# A nanobody against the toxin RelE

A phenylalanine projects from a strand of the target, and hydrophobic side chains from the nanobody's CDR3 gather around it. The target is the addiction module toxin RelE from the DPANN group, and its sequence here may be one domain of the protein.

Target sequence: MKFNVIWSPKSDKQMMRLDKTIRKRIYEKVESIRNNPYNFTKRLFGMELYSLRAGDYRVIMNIRRNVMTIFIVKVGHRKEVYERLEK

Starting nanobody: AVQLQASGGGFVQPGGSLRLSCAASGFTADTVVLGWFRQAPGKEREFVSAIYWSSGRTYYADSVKGRFTISRDNSKNTVYLQMNSLRAEDTATYYCAALVFDSGDTDRVGIYWGQGTQVTVSS

This is the structural model for those sequences.
Amino acid sequence: MKFNVIWSPKSDKQMMRLDKTIRKRIYEKVESIRNNPYNFTKRLFGMELYSLRAGDYRVIMNIRRNVMTIFIVKVGHRKEVYERLEK
Amino acid sequence: AVQLQASGGGFVQPGGSLRLSCAASGFTADTVVLGWFRQAPGKEREFVSAIYWSSGRTYYADSVKGRFTISRDNSKNTVYLQMNSLRAEDTATYYCAALVFDSGDTDRVGIYWGQGTQVTVSS
């Protein structure tokens, strides 16, 4: 029922560089969507990646239903986070 | 190449314990998360637990929290899953997996599967 969340090493480091308040908000937002990740994210055009909005921040994820797991690949400010995807 | 060898499965009564081992090699420590998935007959493979190879940070599925403990021994390139308070619903084939994230901008996640080891919990 509920998707598991695994943070990539890069995304985990990105989270640790954020202010504690912002980091907590992002963790809570990710937790809140685990039952319905597809309904609360937008698929990135031409990619197998999804974007979750958390205020001015975005959480980029690969969602794999066949193993009920969300892989967080990148976290960043909305103005920067989409750079270098698919590289 | 990534190599994964799982062992330690067996038959156990409810409430019992087992320890699974996974010898793992062929990966870059900074980019890999090692873990366990399980699959019961007729069901999809589901996540059980994971550990970041470099940092040791751990993750657990809700269904196993408080009962299972994942750990690693870097000197032996081995990941362990200590399974306590086992229940009939824990019966499955357990697979060791390597979750390999691209070292740059990560638009890819590779999952490499080891051979399964059977865990059967029955009275």
């Amino acid at each position: 029922m509920k998707f598991n969340v695994i943070w990539s090493p890069k995304s985990d480091k990105q989270m640790m560089r954020l202010d504690k308040t912002i980091r907590k908000r992002i963790y809570e937002k990710v937790e809140s969507i685990r039952n319905n990740p597809y309904n609360f994210t937008k698929r990135l055009f031409g990619m197998e990646l999804y974007s979750l909005r958390a205020g001015d921040y975005r959480v980029i994820m690969n969602i794999r239903r066949n193993v009920m797991t969300i892989f967080i690949v990148k976290v960043g400010h909305r103005k920067e986070v989409y750079e270098r995807l698919e590289k | 190449a990534v190599q994964l060898q799982a062992s330690g499965g067996g038959f156990v009564q409810p409430g019992g314990s087992l320890r699974l081992s996974c010898a793992a090699s062929g990966f870059t420590a900074d980019t890999v998360v090692l873990g366990w998935f399980r699959q019961a007959p007729g069901k999809e493979r589901e996540f059980v637990s994971a550990i970041y190879w470099s940092s040791g940070r751990t993750y657990y599925a809700d269904s196993v929290k408080g009962r299972f403990t994942i750990s690693r021994d870097n000197s032996k390139n081995t990941v362990y899953l200590q399974m306590n308070s086992l229940r009939a619903e824990d019966t499955a084939t357990y697979y060791c997996a390597a979750l390999v994230f691209d070292s740059g901008d990560t638009d890819r996640v590779g999952i490499y599967w080891g051979q399964g080891t059977q865990v059967t919990v029955s009275s």

The phenylalanine is target F71, met by binder L99, F101, V109 and I111. CDR2 lies against target W7, P9 and D12, while framework residues cover target N4, I6 and V67. Numbering is sequential along each chain and follows no antibody scheme.

All structures and binding effects described here come from computation, and none has been measured. Each round applies one or two swaps to the reference, the best design so far, and they are carried forward only if the variant replaces it.

## CDR3 and the strand surface

Round 1 makes the swap T106M in CDR3, where threonine has no lasting contact with the target. Predicted affinity is essentially unchanged, and the starting design remains the reference. The methionine only grazes target K87, probably burying too little surface to matter, although binder V109 gains contact with target N62.

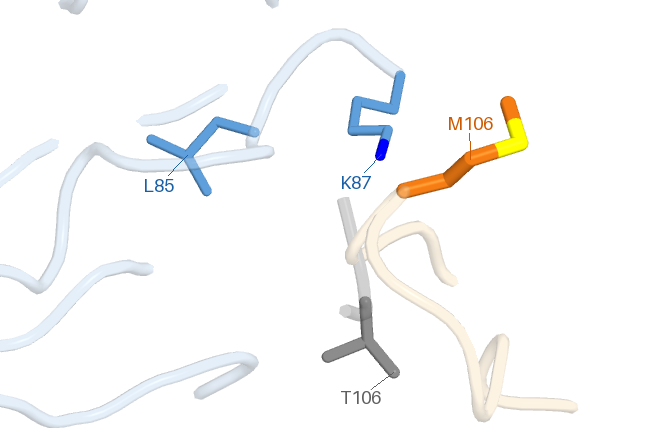
T106M near target L85 and K87, with the old binder laid onto the new pose, the old side chain gray, the new one orange and target residues blue. Only one of the repeated predictions is pictured each time, with dashes for its possible hydrogen bonds; the discussion ignores those that don't recur across predictions.

Round 2 tries L99I at a CDR3 leucine that rests against target I6 and F71. Predicted affinity rises, and this variant becomes the reference. Isoleucine keeps target F71 but gives up I6. Elsewhere, binder Y59 gains a hydrogen bond to the backbone of target W7, binder V109 meets target N62, and binder V33 leaves target P9. The two side chains are isomers, so the likely cause is shape: branching nearer the backbone may let the surrounding interface settle differently.

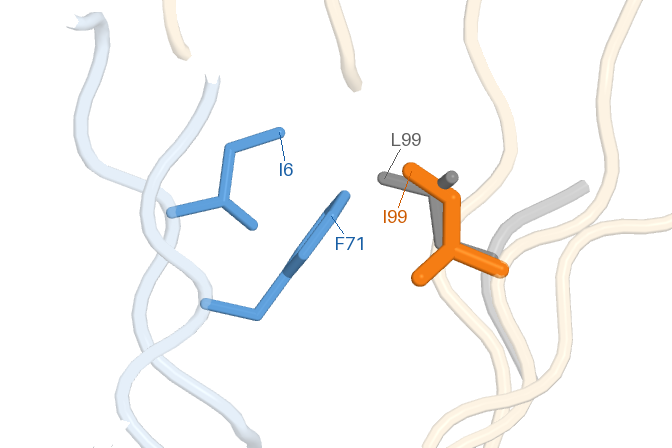
L99I beside target I6 and F71.

## CDR2 and the start of the helix

In round 3, Y52I replaces a CDR2 tyrosine that lies against target W7 and P9 and forms hydrogen bonds to target D12 and the W7 backbone. The swap is predicted to improve binding greatly and joins the reference.

Isoleucine sits against target P9 and D12 without those hydrogen bonds, and binder R57 now also leans on D12. Binder Y59 loses its bond to target W7, and binder D105 loses its packing and salt bridge with target R84. A compact, branched side chain may fit against the helix more easily than a long aromatic one. Hydrogen bonds at an interface replace bonds to water, so their net value can be small.

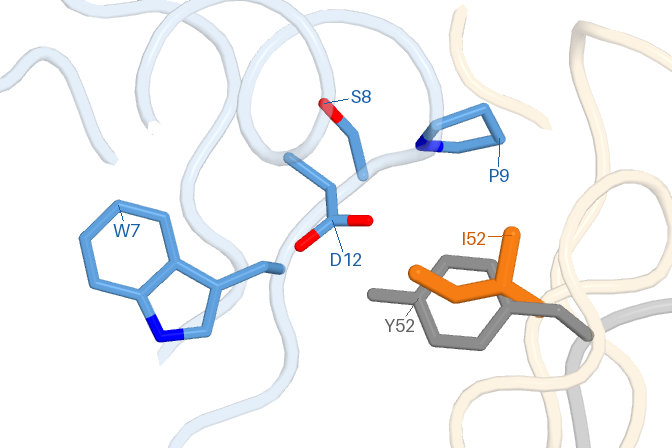
Y52I with target W7, S8, P9 and D12.

Round 4 combines R57Y and G104S. The CDR2 arginine rests on target D12 and forms a salt bridge with it, while the CDR3 glycine brushes target L85 and E86. Predicted affinity falls, and both swaps are dropped. The tyrosine finds no stable partner, and the serine just reaches target R84. Binder Y59 regains its bond to target W7 and binder D107 pairs with target K10, but these do not compensate. Losing the charge pair with target D12 is the likeliest cause, though neither swap is tested alone.

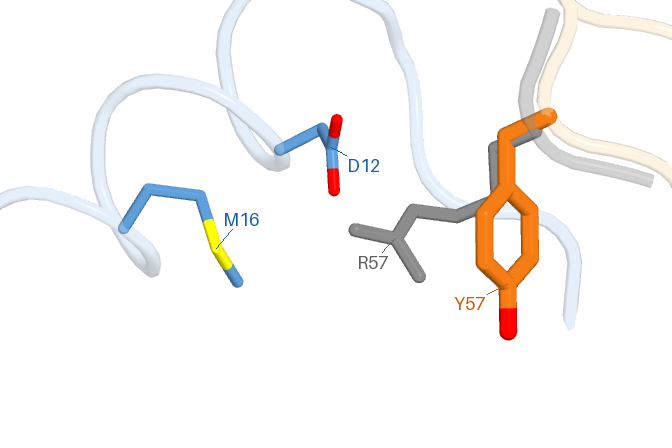
R57Y with target D12 and M16.

## CDR3 and the rim of the site

Round 5 pairs D30S, at a CDR1 aspartate that skims target P9, with R108T, at a CDR3 arginine lacking any steady contact. Predicted affinity holds level, so the reference stands. Serine skims the same proline and threonine stays unengaged, suggesting that neither charge contributes much in this design.

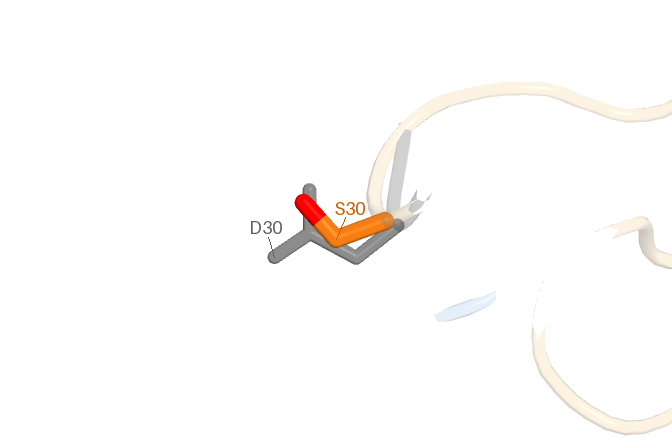
D30S, with no target residue close enough to draw.

Round 6 reverses a CDR3 charge with D105K, where the aspartate currently has no persistent partner. The swap is predicted neither to improve nor to impair binding, and it is set aside. The lysine makes only glancing contact with target K87 and probably remains mostly in water.

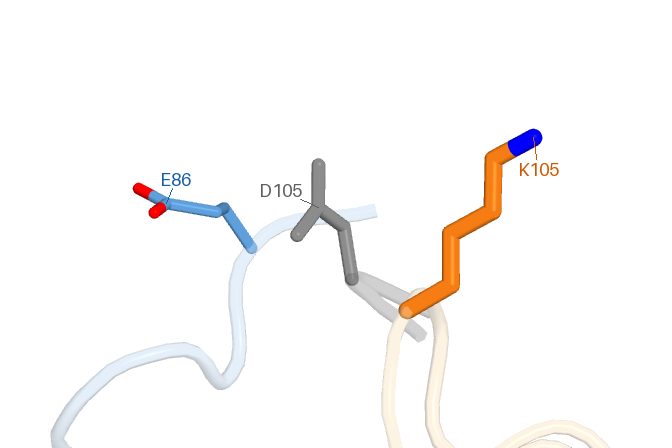
D105K near target E86.

In round 7, S103T adds a methyl group to a CDR3 serine that lightly touches target E86. Computed affinity stays about the same, as does the choice of reference. Threonine holds no steady contact, which suggests that the serine's touch is worth little.

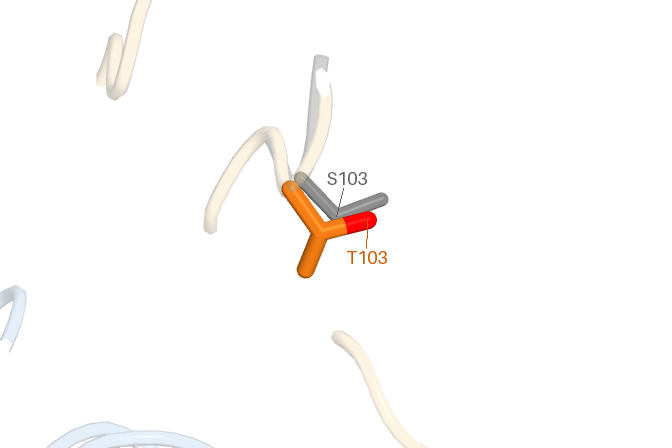
S103T, with no target residue in drawing range.

Round 8 makes I111L at a CDR3 isoleucine lying against target R64 and F71. No appreciable change in binding is predicted, and isoleucine stays. Leucine meets target R64, V67 and F71 only loosely. The contacts do not explain why this looser fit carries no evident cost.

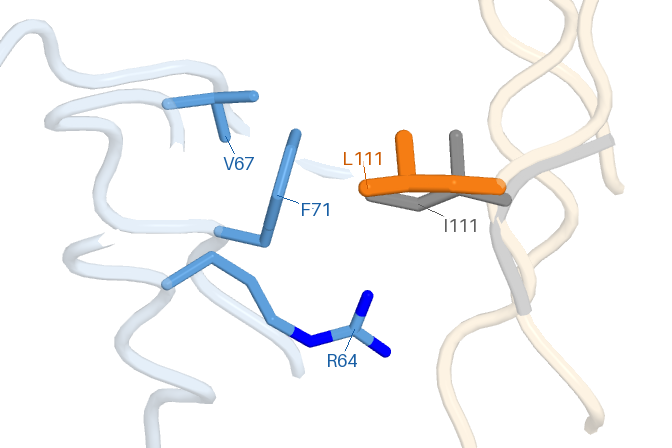
I111L among target R64, V67 and F71.

Round 9 introduces G104H at the glycine bordering target L85 and E86. Predicted affinity is much as before, and the swap is not kept. Histidine finds no regular partner, so its ring is probably accommodated in solvent.

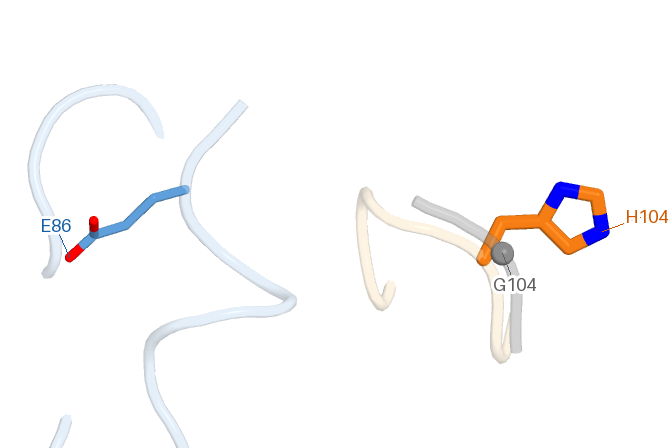
G104H near target E86.

Round 10 joins S54D, at a CDR2 serine just touching target P9, with D105K at the unengaged CDR3 aspartate. Together they leave predicted affinity level and the reference in place. Binder D54 forms a salt bridge with target K13, while the lysine brushes target R84, E86 and K87. An exposed charge pair may only just repay the cost of displacing water, although the effect of S54D is not isolated.

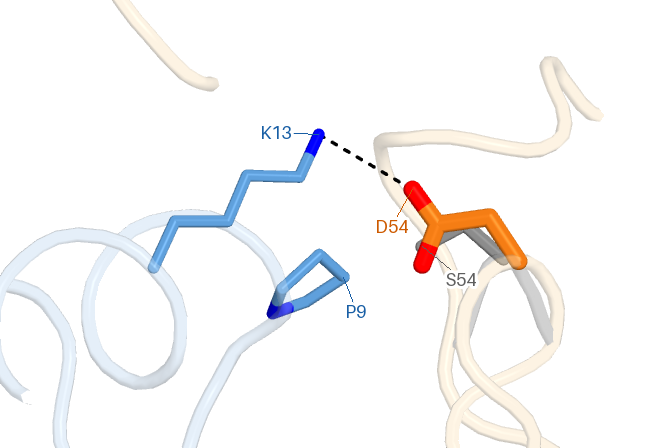
S54D with target P9 and K13.

Round 11 tests G104K, again at the glycine that grazes target L85 and E86. The prediction for binding is unchanged, and glycine remains. Despite the nearby glutamate, lysine forms no lasting contact. Proximity alone seems insufficient to hold a flexible side chain against this target loop.

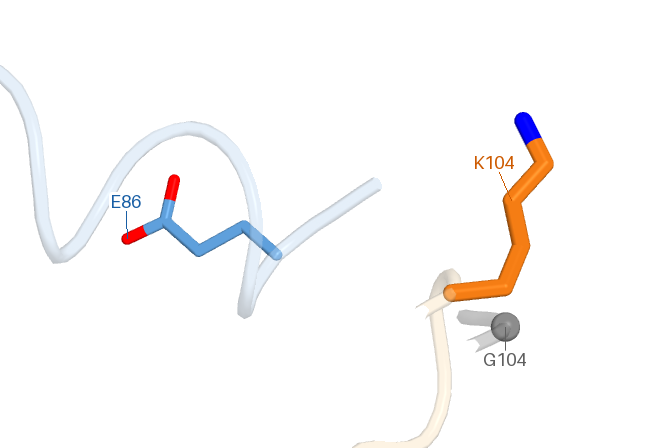
G104K near target E86.

In round 12, T106S trims a CDR3 threonine that now lightly touches target L49. Modelled affinity holds steady, and the reference is retained. Serine loses that touch. Together with the methionine variant, this suggests that little depends on the side chain here.

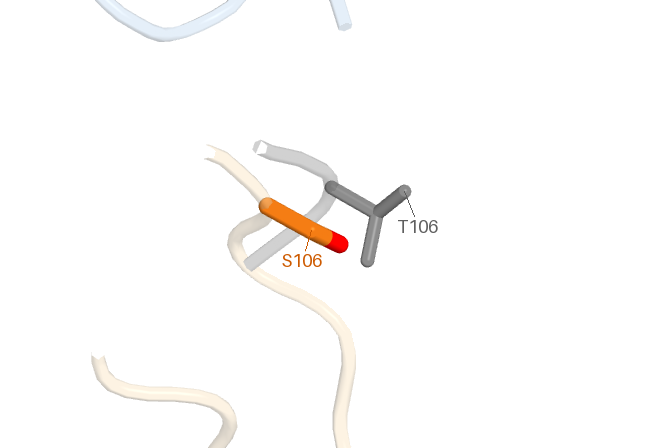
T106S, with no target residue near enough to show.

Round 13 combines V32A in CDR1 with S55T in CDR2, whose original residues make faint contact with target P9 and D12, respectively. The pair is predicted to impair binding and is discarded. Alanine still grazes the proline, while threonine has no steady partner. These small differences do not explain the result. A change in loop support or shape is possible, but it cannot be assigned to either swap.

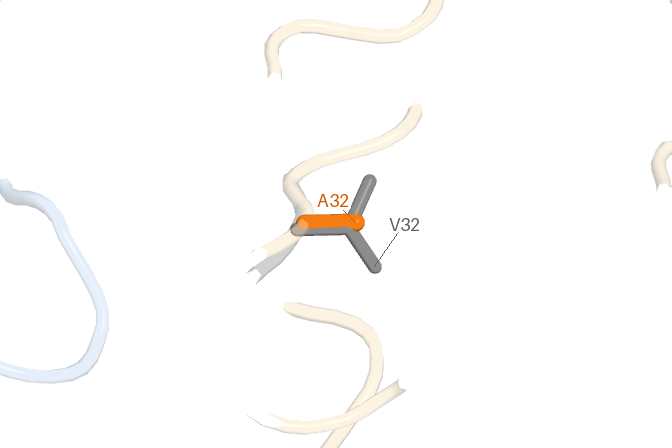
V32A, with no target residue close enough to appear.

## The target's C-terminal segment and the helix edge

Round 14 removes a CDR3 charge with D107N. The aspartate lies against target V73, K74 and L85 and forms a salt bridge with K74. Predicted affinity scarcely moves, and the reference keeps aspartate. Asparagine retains target V73 and L85 but loses K74, implying that this salt bridge brings little net benefit.

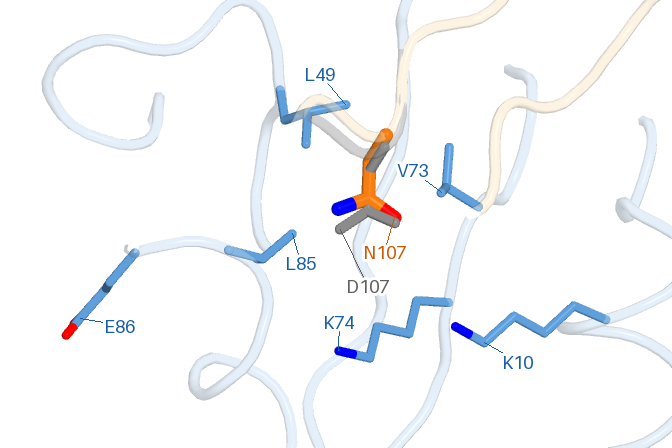
D107N with target K10, L49, V73, K74, L85 and E86.

Round 15 applies D105G to the aspartate that has no settled contact in the reference. The effect on predicted binding is neutral, and the swap is left behind. Glycine skirts target R84, L85 and E86, while binder R45 gains packing with target V67 and binder T106 with target E86. These contacts may be too modest to count, or may be offset by greater loop flexibility.

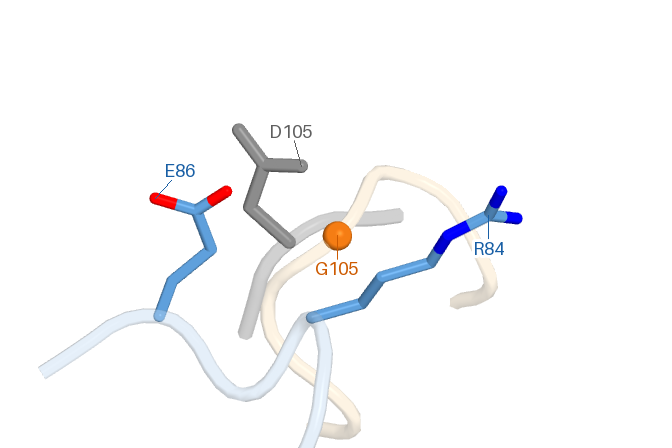
D105G near target R84 and E86.

Round 16 makes I52T and D107G together. The CDR2 isoleucine rests on target P9 and D12, and the CDR3 aspartate contacts target V73, L85 and its salt-bridge partner K74. Predicted affinity rises, and both swaps enter the reference.

Threonine keeps target P9, while glycine only brushes target L49, V73 and L85. Binder R57 shifts its packing from target D12 to W7, binder Y59 recovers its hydrogen bond to the W7 backbone, and binder D105 settles against target K10. Threonine preserves isoleucine's branching in a smaller volume, which may make room for its neighbours, and glycine may let CDR3 rearrange. Either swap or both could supply the gain.

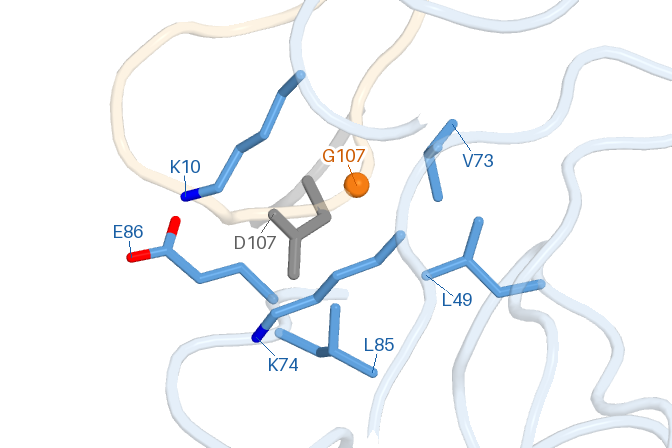
D107G with target K10, L49, V73, K74, L85 and E86.

Round 17 tries G104R, with the glycine now just touching target R84. Expected affinity stays level, so the swap is not adopted. Arginine makes the same marginal contact, consistent with a position that has room for bulk but offers little to hold it.

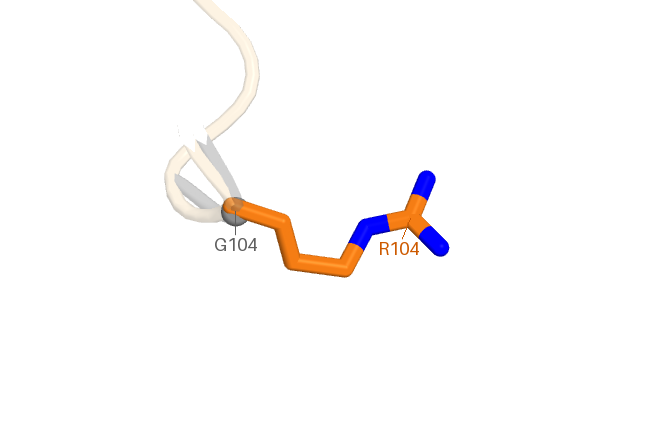
G104R, with no target residue within drawing distance.

Round 18 makes D30L at the CDR1 aspartate on the fringe of target P9. Binding is predicted to be about the same, and the reference stands. Leucine grazes target P9 and K13, probably too lightly to bury much of its hydrophobic surface.

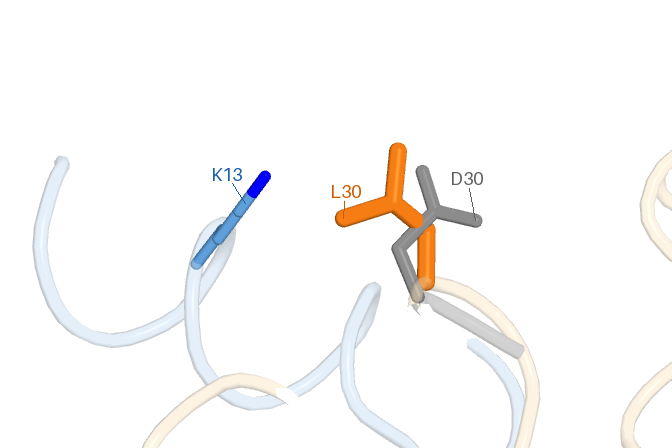
D30L near target K13.

## The assembled interface

The best design is the reference from round 16, whose predicted affinity is far above that of the start. It carries L99I, D107G and Y52T, the last by way of isoleucine, and its interface is modelled with confidence.

Final nanobody: AVQLQASGGGFVQPGGSLRLSCAASGFTADTVVLGWFRQAPGKEREFVSAITWSSGRTYYADSVKGRFTISRDNSKNTVYLQMNSLRAEDTATYYCAAIVFDSGDTGRVGIYWGQGTQVTVSS

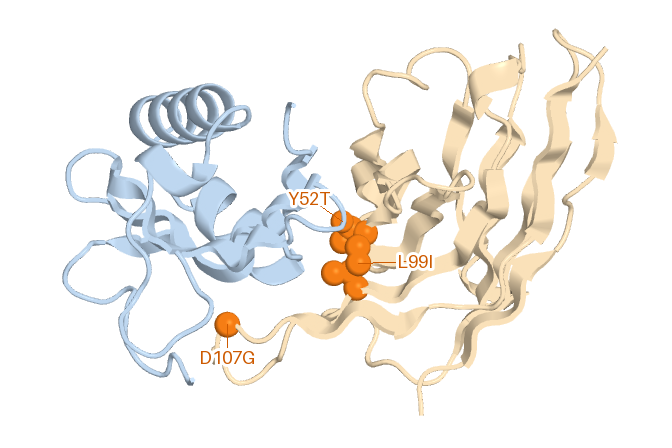
The whole final complex, with the target pale blue, the binder pale orange and side chains that differ from the start as orange spheres.

The predictions favor a hydrophobic cover for the target's strands. Binder I99, F101, V109 and I111 surround target F71, with isoleucine preferred to leucine at 99 and either accepted at 111. Binder V33 and F47 cover target I6, and binder F37 and W113 meet target V67, although no swap tests these contacts.

Against target P9, the predictions favor a compact, branched residue at binder position 52: isoleucine, or threonine when accompanied by glycine at 107. Nearby, binder R57 supplies a positive charge for target D12, and binder Y59 bonds to the backbone of target W7.

In the final model, binder D105 forms salt bridges with target K10, K74 and R84, while target E86 pairs with binder R108 and shares a backbone hydrogen bond with binder T106. The worth of these contacts is uncertain, since swaps at those binder positions are neutral in earlier references.

Extra bulk or altered charge at binder positions 30 and 104 brings no predicted gain. The choices to avoid, by these predictions, are tyrosine at 52 and the pairs R57Y with G104S and V32A with S55T.